A nanobody against the ribonuclease E inhibitor RraB

The starting design was a 120-residue nanobody that lay across the beta sheet of bacterial RraB, with its CDR3 loop reaching the neighbouring helices. All structures and changes in binding described here came from a computational model of the interface, and none was measured. Residues are numbered sequentially along each chain, not by an antibody scheme.

Target: MTQTLNRLRKLQITDDEELKLEYFFYTNTQNKAAQLAAEMEKLHYTVKHGVSAGDKNLFIVTGWTTRMKMSDEIVRKWTNKMCETGYIFDCEFDGWETNPDQDDSE

Starting design: QVQLVESGGGLVQAGGSLRLSCAASGSIGSLRNMGWYRQAPGKQREVVATSHRYGYIRYADSVKGRFTISRDNDKNTVDLQMNNLKPEDTADYYCRAGARVGEYYYLGYWGQGTQVTVSS

Co-folded model of the target and the binder:
Amino acid sequence: MTQTLNRLRKLQITDDEELKLEYFFYTNTQNKAAQLAAEMEKLHYTVKHGVSAGDKNLFIVTGWTTRMKMSDEIVRKWTNKMCETGYIFDCEFDGWETNPDQDDSE
Amino acid sequence: QVQLVESGGGLVQAGGSLRLSCAASGSIGSLRNMGWYRQAPGKQREVVATSHRYGYIRYADSVKGRFTISRDNDKNTVDLQMNNLKPEDTADYYCRAGARVGEYYYLGYWGQGTQVTVSS
């Protein structure tokens, strides 16, 4: 985790910077994807889900979080929460990415 | 490290078409999203279209029905077919790819951009 955020520090993004994270989950039924999507909406995250073009039994759930501080502790705790939520809904958490150039008004 | 090279931009009249191409090279074993963003002068960079490795595709509302993204995972390329172009599509267009750099973290890499100008 710490080494991962070092790439953001080299882009001058400090641990006080607040960014939205794009998150990704995979699952094997539309119902599981829809249930996870409802949980993400309770967190006020944006969410979309849909079927994979190459595998009808592969569903993707993805969206953007609210803004969070890019501190190692906050991102680590958030990542653990996403893994736990995925386990509860039988959806595999495949991590996150972000863009340093996010618009603050969004 | 991932390098992205865009091509296909240029000057076109309104109603015309262009096809943008982007090729990824380098440490490319784990690309998740690939896609196109654009930035008009004095405006913020915005998403145009993205294609997930497993084929989930998203478009900005302003381009739905006019633009088509396509991706070749074997060649690590992503193309954007832009039809019925409008002056408001004038912008620098940037390719972006998310590459895995940690267990749960992907880092976005950007191309240098290609200019599209749509004249009336």
């Amino acid at each position: 985790m710490t080494q991962t955020l070092n790439r953001l520090r080299k882009l001058q993004i400090t641990d006080d910077e607040e960014l939205k994270l794009e998150y990704f989950f995979y699952t094997n039924t539309q119902n599981k994807a829809a249930q996870l999507a409802a949980e993400m909406e309770k967190l006020h995250y944006t969410v979309k889900h849909g079927v994979s073009a190459g595998d009808k039994n592969l569903f993707i759930v993805t969206g953007w979080t609210t803004r969070m501080k890019m501190s190692d502790e906050i991102v680590r705790k958030w990542t653990n929460k996403m893994c736990e939520t995925g386990y509860i809904f039988d959806c595999e958490f495949d991590g996150w990415e972000t863009n340093p150039d996010q618009d603050d008004s969004e | 490290q991932v390098q992205l090279v865009e091509s296909g931009g240029g000057l076109v009249q309104a109603g015309g078409s262009l096809r943008l191409s982007c090729a990824a090279s380098g440490s490319i074993g784990s690309l998740r999203n690939m896609g196109w963003y654009r930035q008009a002068p004095g405006k913020q960079r915005e998403v145009v279209a993205t294609s997930h490795r497993y084929g989930y595709i998203r478009y900005a509302d302003s381009v739905k029905g006019r633009f088509t993204i396509s991706r070749d995972n074997d060649k690590n390329t992503v193309d954007l077919q832009m039809n019925n172009l409008k002056p408001e599509d004038t912008a620098d267009y940037y390719c972006r790819a998310g590459a895995r750099v940690g267990e749960y973290y992907y880092l976005g890499y950007w191309g240098q951009g290609t200019q599209v100008t749509v004249s009336s």

CDR1 and CDR2 covered the sheet around the target's Phe24, Tyr26 and Ile60, while binder arginines paired with the target's Glu22, Asp94 and Glu97. In CDR3, Tyr104 and Tyr106 made backbone hydrogen bonds to the target's Trp96. Each mutant was built from, and compared with, the best design so far, called the incumbent.

The mutant carrying R32K and Y56N was predicted to bind worse than the starting design. In CDR1, Arg32 had rested on the target's Phe24 and formed salt bridges with Asp94 and Glu97. In CDR2, Tyr56 had covered the target's His49, Gly50, Ile60 and Thr62. Lysine keeps the charge, whereas asparagine gives up a broad ring, but the mutant could not be placed reliably and neither substitution could be singled out.

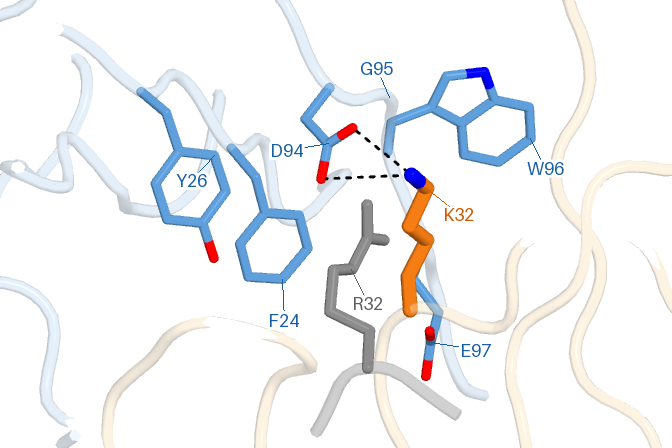
R32K near the target's Phe24, Asp94 and Glu97, with the old side chain gray, the new one orange and target residues blue. The close-ups each come from a single predicted structure, whose polar contacts are dashed; only those that persist from model to model count as bonds in the text.

The model suggested that N33D loosened binding. Asn33, in CDR1, had touched the target's Phe24, and no dependable pose emerged with aspartate. The two side chains are similar in shape, so the likely problem was a negative charge brought close to the target's Glu22 and Glu97.

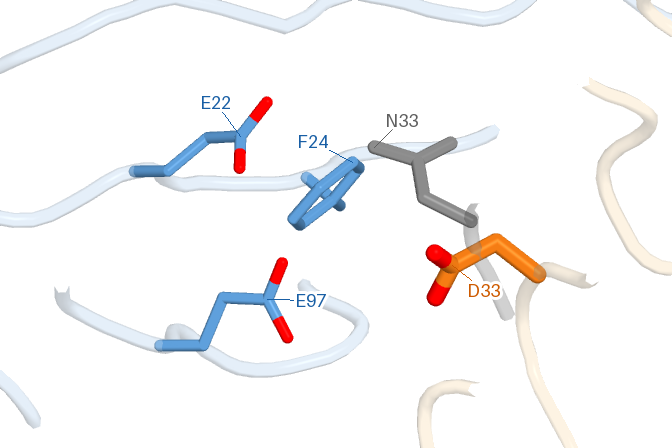
N33D beside the target's Glu22, Phe24 and Glu97.

Relative to the incumbent, R96V was expected to bind worse. Arg96, at the base of CDR3, had made a salt bridge to the target's Glu97 and a hydrogen bond to Asn99. A branched, nonpolar valine may have suited these polar surroundings poorly, although the modelled complex was too uncertain to show it.

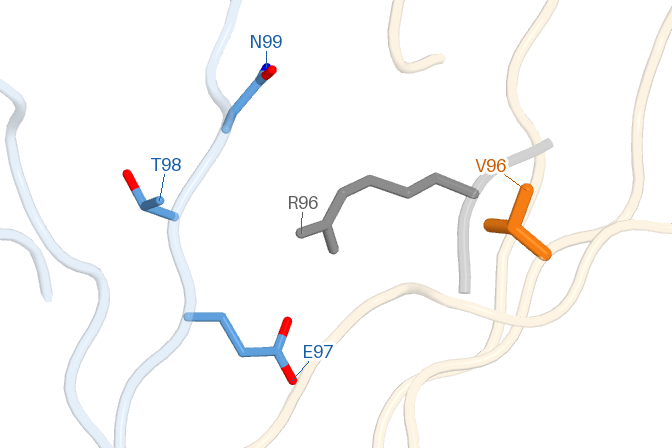
R96V with the target's Glu97, Thr98 and Asn99.

The pair Y54H and Y56T underperformed the incumbent in predicted binding. Tyr54 of CDR2 had lain against the target's Tyr26 and Leu58, and Tyr56 against the patch around Ile60. Shrinking both plausibly removed too much nonpolar cover from the sheet, and the model found no convincing arrangement.

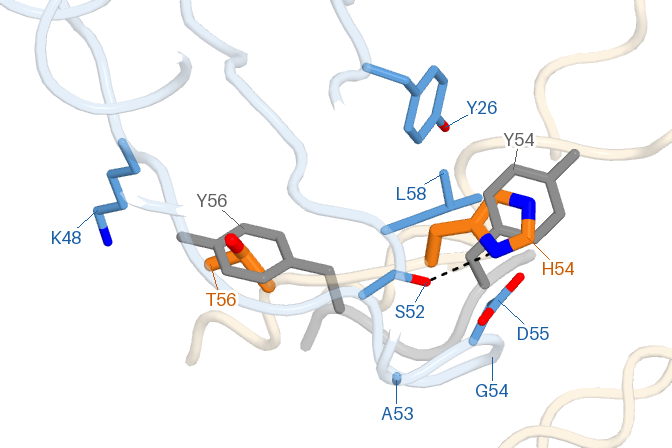
Y54H and Y56T near the target's Tyr26, Lys48, Ser52 and Leu58.

The Y54W mutant was computed to be neither stronger nor weaker as a binder. Tryptophan met the target's Tyr26 and Leu58 as tyrosine had, and the backbone hydrogen bond to Ser52 survived. The site apparently accepted a larger ring without rewarding it, and Tyr54 stayed.

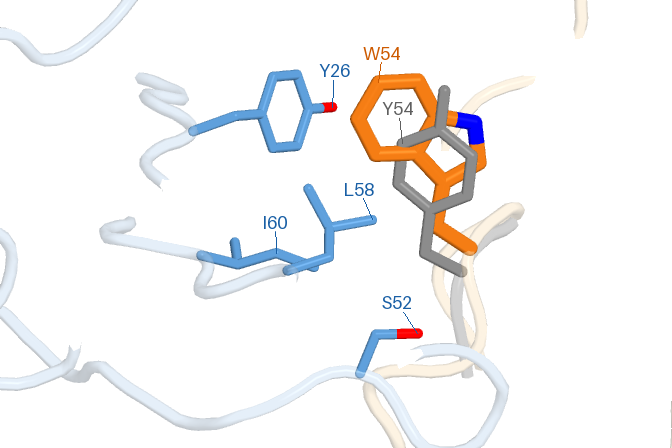
Y54W against the target's Tyr26, Ser52 and Leu58.

The expectation for V101I with Y104G, both in CDR3, was weaker binding. Val101 had only grazed the target's Arg7, but Tyr104 had nestled among the target's Thr79, Cys83, Phe93 and Gly95. Glycine would vacate that pocket and make the backbone more flexible. This was a plausible cause, though the paired change and an unresolved pose left it unproven.

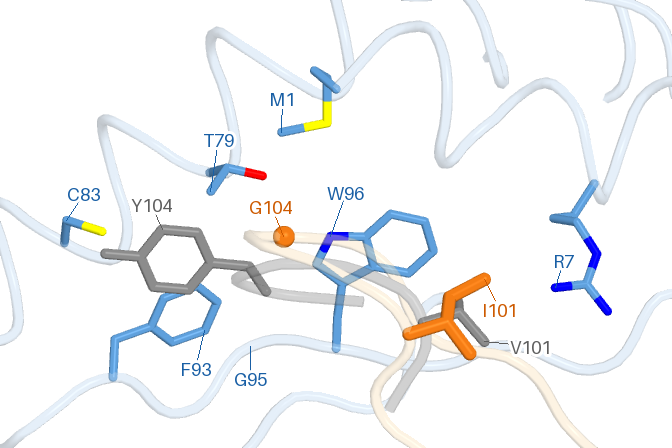
Y104G and V101I overlaid on the earlier pose, with the target's Arg7, Thr79, Cys83, Phe93 and Trp96.

The R96N and Y106H mutant probably bound worse, according to the model. Arg96 had paired with the target's Glu97, and Tyr106 of CDR3 had leaned on the same glutamate while its backbone bonded to Trp96. Both replacements shortened side chains around that glutamate, but without a trustworthy pose their effects could not be separated.

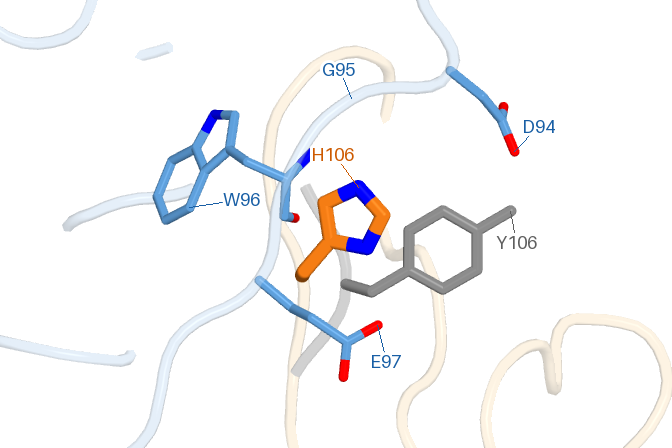
Y106H overlaid on the earlier pose, beside the target's Asp94, Trp96 and Glu97.

Modelling indicated that R96Y with G98Y loosened binding. Gly98 of CDR3 had made only glancing contact with the target's Glu97, next to the salt bridge from Arg96. Two bulky rings may have crowded this corner, though no firm structure was obtained.

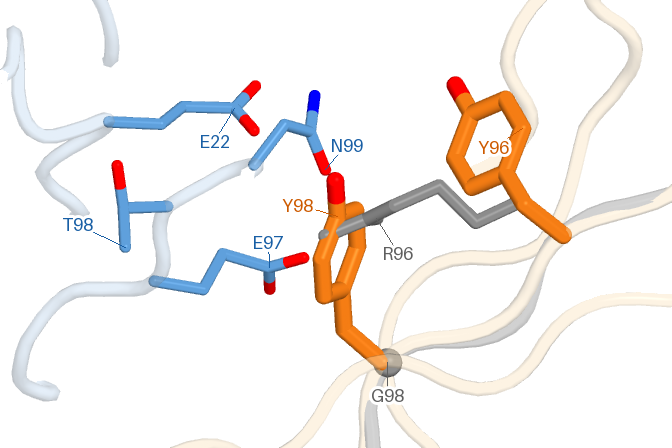
R96Y and G98Y overlaid on the earlier pose, near the target's Glu97, Thr98 and Asn99.

Against the incumbent, Y56R with L107G was predicted to bind less well. The first substitution put a flexible, charged chain where a ring had covered the target's Ile60. The second removed the CDR3 side chain that had rested on the target's Arg7. Either could have mattered, and the mutant's position on the target remained uncertain.

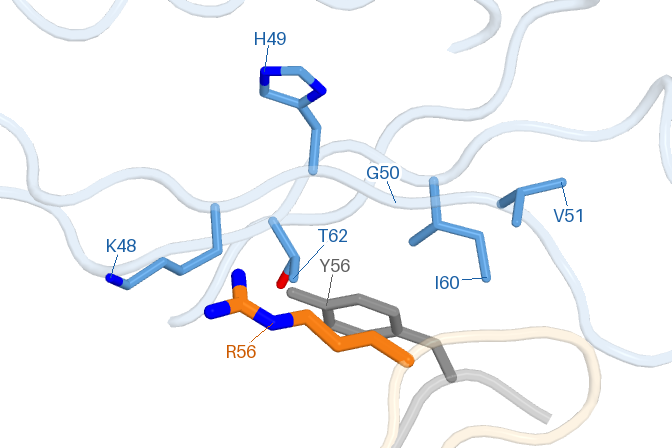
Y56R overlaid on the earlier pose, with the target's Lys48, His49, Ile60 and Thr62.

The computed binding of R96K with L107R fell short of the incumbent's. Lysine could in principle have kept the salt bridge to the target's Glu97, while arginine at binder position 107 risked repelling the target's Arg7. No reliable pose was available to test either idea, and the starting design remained the incumbent.

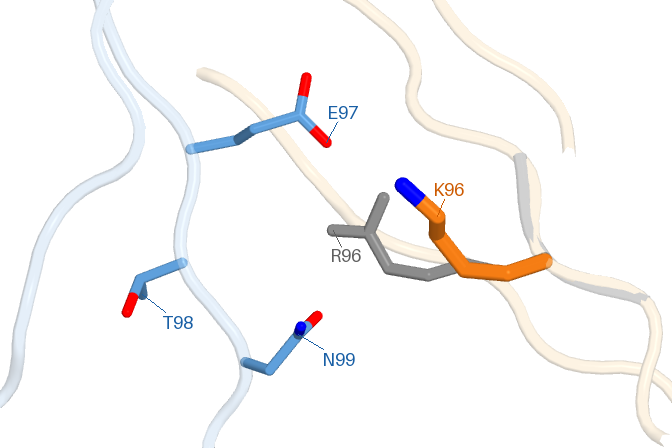
R96K overlaid on the earlier pose, near the target's Glu97 and Asn99.

The mutant with N33T and Y105F was predicted to be the stronger binder. Thr33 touched the target's Phe24 more lightly than asparagine had. In CDR3, Phe105 kept the tyrosine's contacts with the target's Leu8 and Trp96 and added Thr4 and Thr98. Losing the hydroxyl may have let the ring settle into this largely nonpolar site, though the gain belonged to the pair. This mutant became the incumbent.

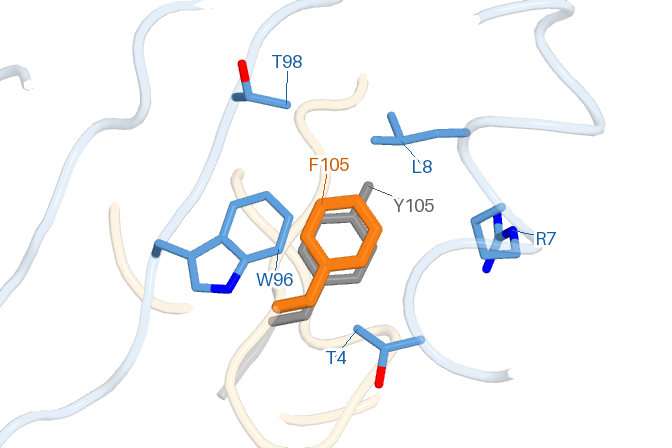
Y105F among the target's Thr4, Leu8, Trp96 and Thr98.

Y56Q was expected to weaken binding greatly. In the incumbent, Tyr56 lay over the target's His49, Gly50 and Ile60, and with glutamine the complex lost its defined pose. This lone substitution agreed with the paired mutants that had placed asparagine, threonine or arginine here. A flat aromatic face seemed better suited to covering the glycine and its neighbours.

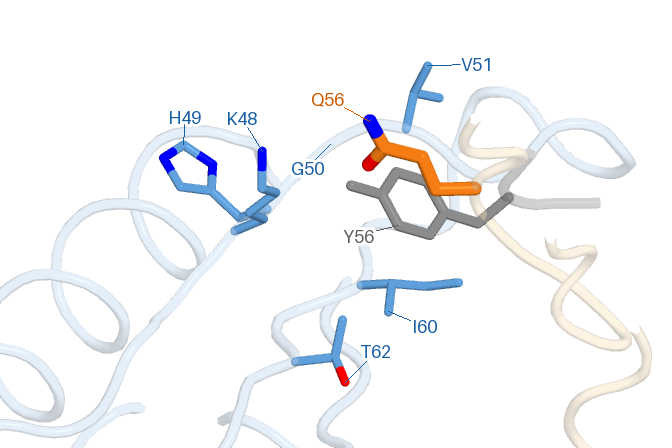
Y56Q over the target's His49, Gly50 and Ile60.

The T33N and V101I mutant bound worse in the prediction. The restored Asn33 regained fuller contact with the target's Phe24, and Ile101 met the target's Arg7 as valine had. Elsewhere, the binder's Tyr109 lost its hydrogen bond to Arg7. Extra bulk may have disturbed that arginine, but the reversion at position 33 could also have been responsible.

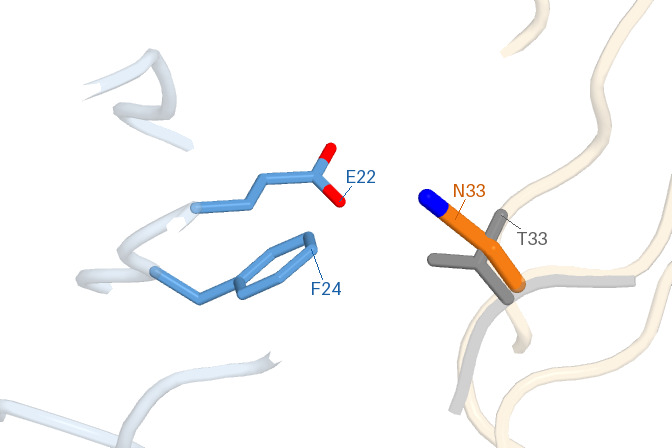
T33N beside the target's Glu22 and Phe24.

The modelled complex suggested that R96N alone left binding about unchanged. Asparagine gave up the salt bridge and hydrogen bond, only brushing the target's Glu97 and Asn99, while the binder's Phe105 gained contact with the target's Leu5. The salt bridge thus appeared dispensable in this background. That cast suspicion on Y106H in the earlier pair, although the incumbent had since changed. Arg96 was retained.

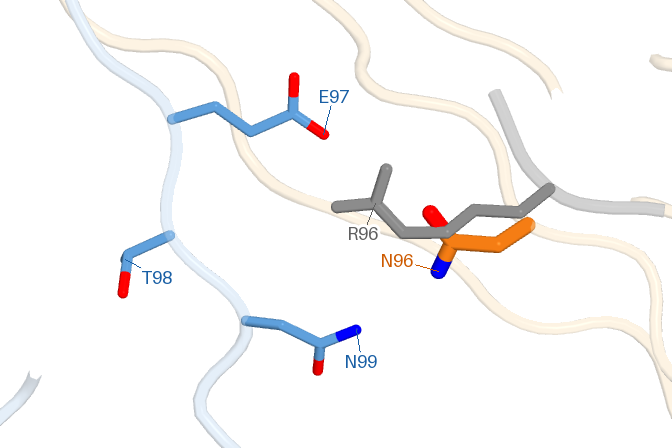
R96N with the target's Glu97 and Asn99.

Relative to the incumbent, R32N was predicted to bind far better. Arginine had formed salt bridges with the target's Asp94 and Glu97 and hydrogen bonds to the backbone of Asp94 and Trp96. Asparagine surrendered these, stayed on Phe24, and hydrogen bonded to Glu97. The binder's Thr33 now also bonded to Glu97 through both backbone and side chain, and framework Arg45 paired with the target's Asp101. Hydrogen bonds from the binder's Tyr54 to the target's Ser52 and from Arg96 to the target's Asn99 were lost. The shorter side chain probably let CDR1 close around the glutamate, and the mutant became the incumbent.

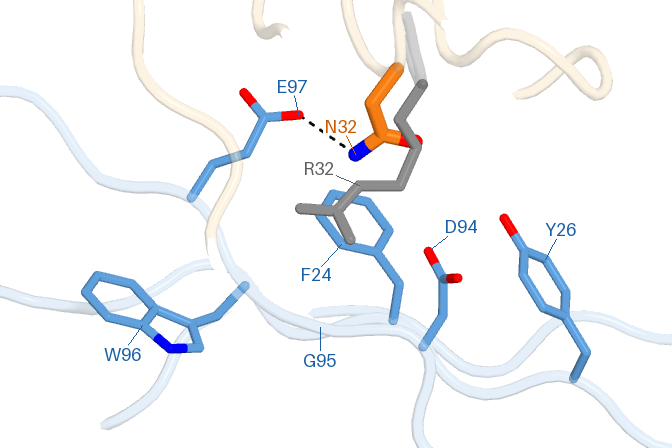
R32N near the target's Phe24, Asp94, Trp96 and Glu97.

G98A with V101A outperformed the incumbent in computed binding. Ala98 pressed on the target's Glu97, which glycine had scarcely reached, and Ala101 kept contact with the target's Arg7. The binder's Tyr104 gained a further backbone hydrogen bond with the target's Trp96. Small methyl groups may have seated CDR3 more snugly, though neither substitution was tested alone. Both were carried forward.

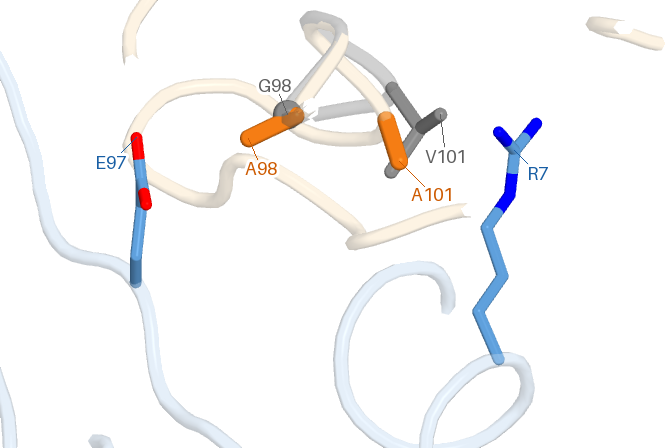
V101A and G98A with the target's Arg7 and Glu97.

The Y106R mutant was modelled as a much weaker binder. Tyr106 had hydrogen bonded to the target's Asp94 and lain against both it and Glu97. Arginine made a salt bridge to Asp94 and kept the backbone pairing with Trp96, which looked favorable locally. However, the binder's Thr33 lost its backbone bond to Glu97, and His52 lost its hold on the target's Tyr26. The new charge pair seemed to come at the expense of the fit of the other loops.

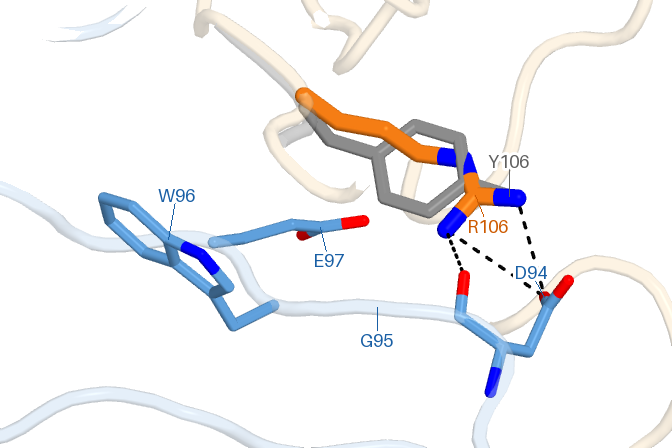
Y106R beside the target's Asp94, Trp96 and Glu97.

Y104H was expected to leave binding much the same. Histidine kept the contacts with the target's Thr79, Cys83 and Phe93 and the backbone bonds to Trp96, trading contact with Gly95 for a hydrogen bond to the Phe93 backbone. The binder's Tyr109 also regained its bond to the target's Arg7. Either ring apparently served this pocket, and Tyr104 stayed.

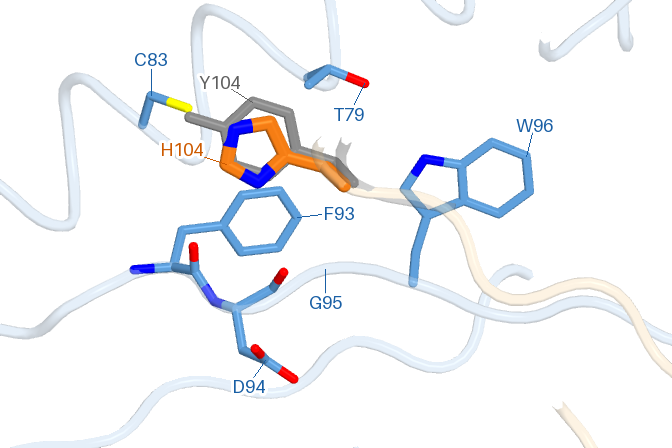
Y104H among the target's Thr79, Cys83, Phe93 and Trp96.

The H52L mutant probably bound better, by the model's estimate. His52 of CDR2 had touched the target's Phe24, Tyr26 and Ile60 and hydrogen bonded to Tyr26. Leucine kept only Phe24 and Ile60. The salt bridge from the binder's Arg45 also disappeared, as did contacts from Tyr54 to the target's Ser52 and Ala53. These losses did not explain the gain, but leucine may have matched the hydrophobic patch better and cost less to remove from water. The substitution was kept.

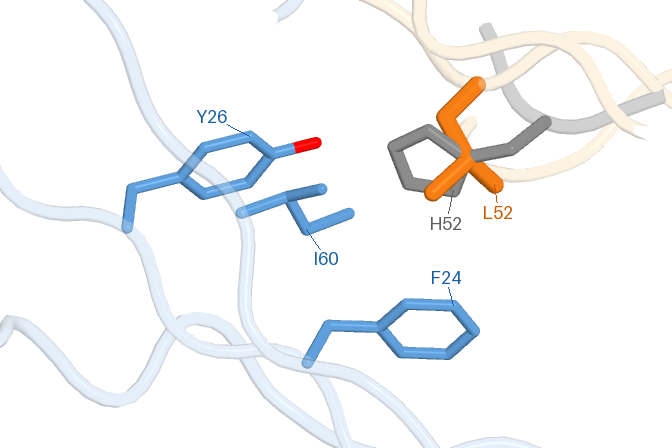
H52L against the target's Phe24, Tyr26 and Ile60.

That mutant was the best design overall, carrying R32N, N33T, H52L, G98A, V101A and Y105F. It was predicted to bind far better than the starting design, through a confidently modelled interface.

Final design: QVQLVESGGGLVQAGGSLRLSCAASGSIGSLNTMGWYRQAPGKQREVVATSLRYGYIRYADSVKGRFTISRDNDKNTVDLQMNNLKPEDTADYYCRAAARAGEYFYLGYWGQGTQVTVSS

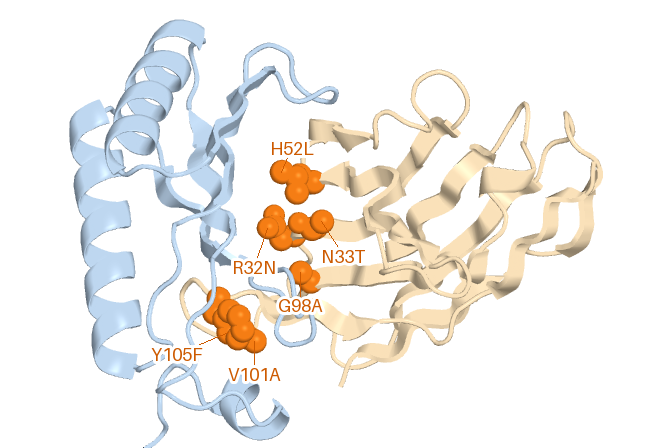
The final complex, with the target pale blue, the binder pale orange and side chains that differ from the start as orange spheres.

The predictions favored a binder that gripped the target's Trp96 and Glu97 and covered the adjoining sheet. In CDR3, that meant backbone pairing with Trp96, tyrosine or histidine at 104, and tyrosine at 106. In CDR1, it meant short, neutral hydrogen bonders, Asn32 and Thr33, around Glu97. In CDR2, it meant leucine at 52 over the target's Phe24 and Ile60, a large ring at 54, and tyrosine at 56. Phenylalanine at 105 and alanines at 98 and 101 were favored as parts of pairs.

The predictions disfavored aspartate at binder position 33, valine at 96, arginine at 106 and loss of the ring at 56. Stripping the side chain from 104 or adding bulk at 96 and 98 also fared poorly, in paired mutants. Although the target's surface was acidic, close fit and neutral hydrogen bonds appeared to count for more than additional salt bridges.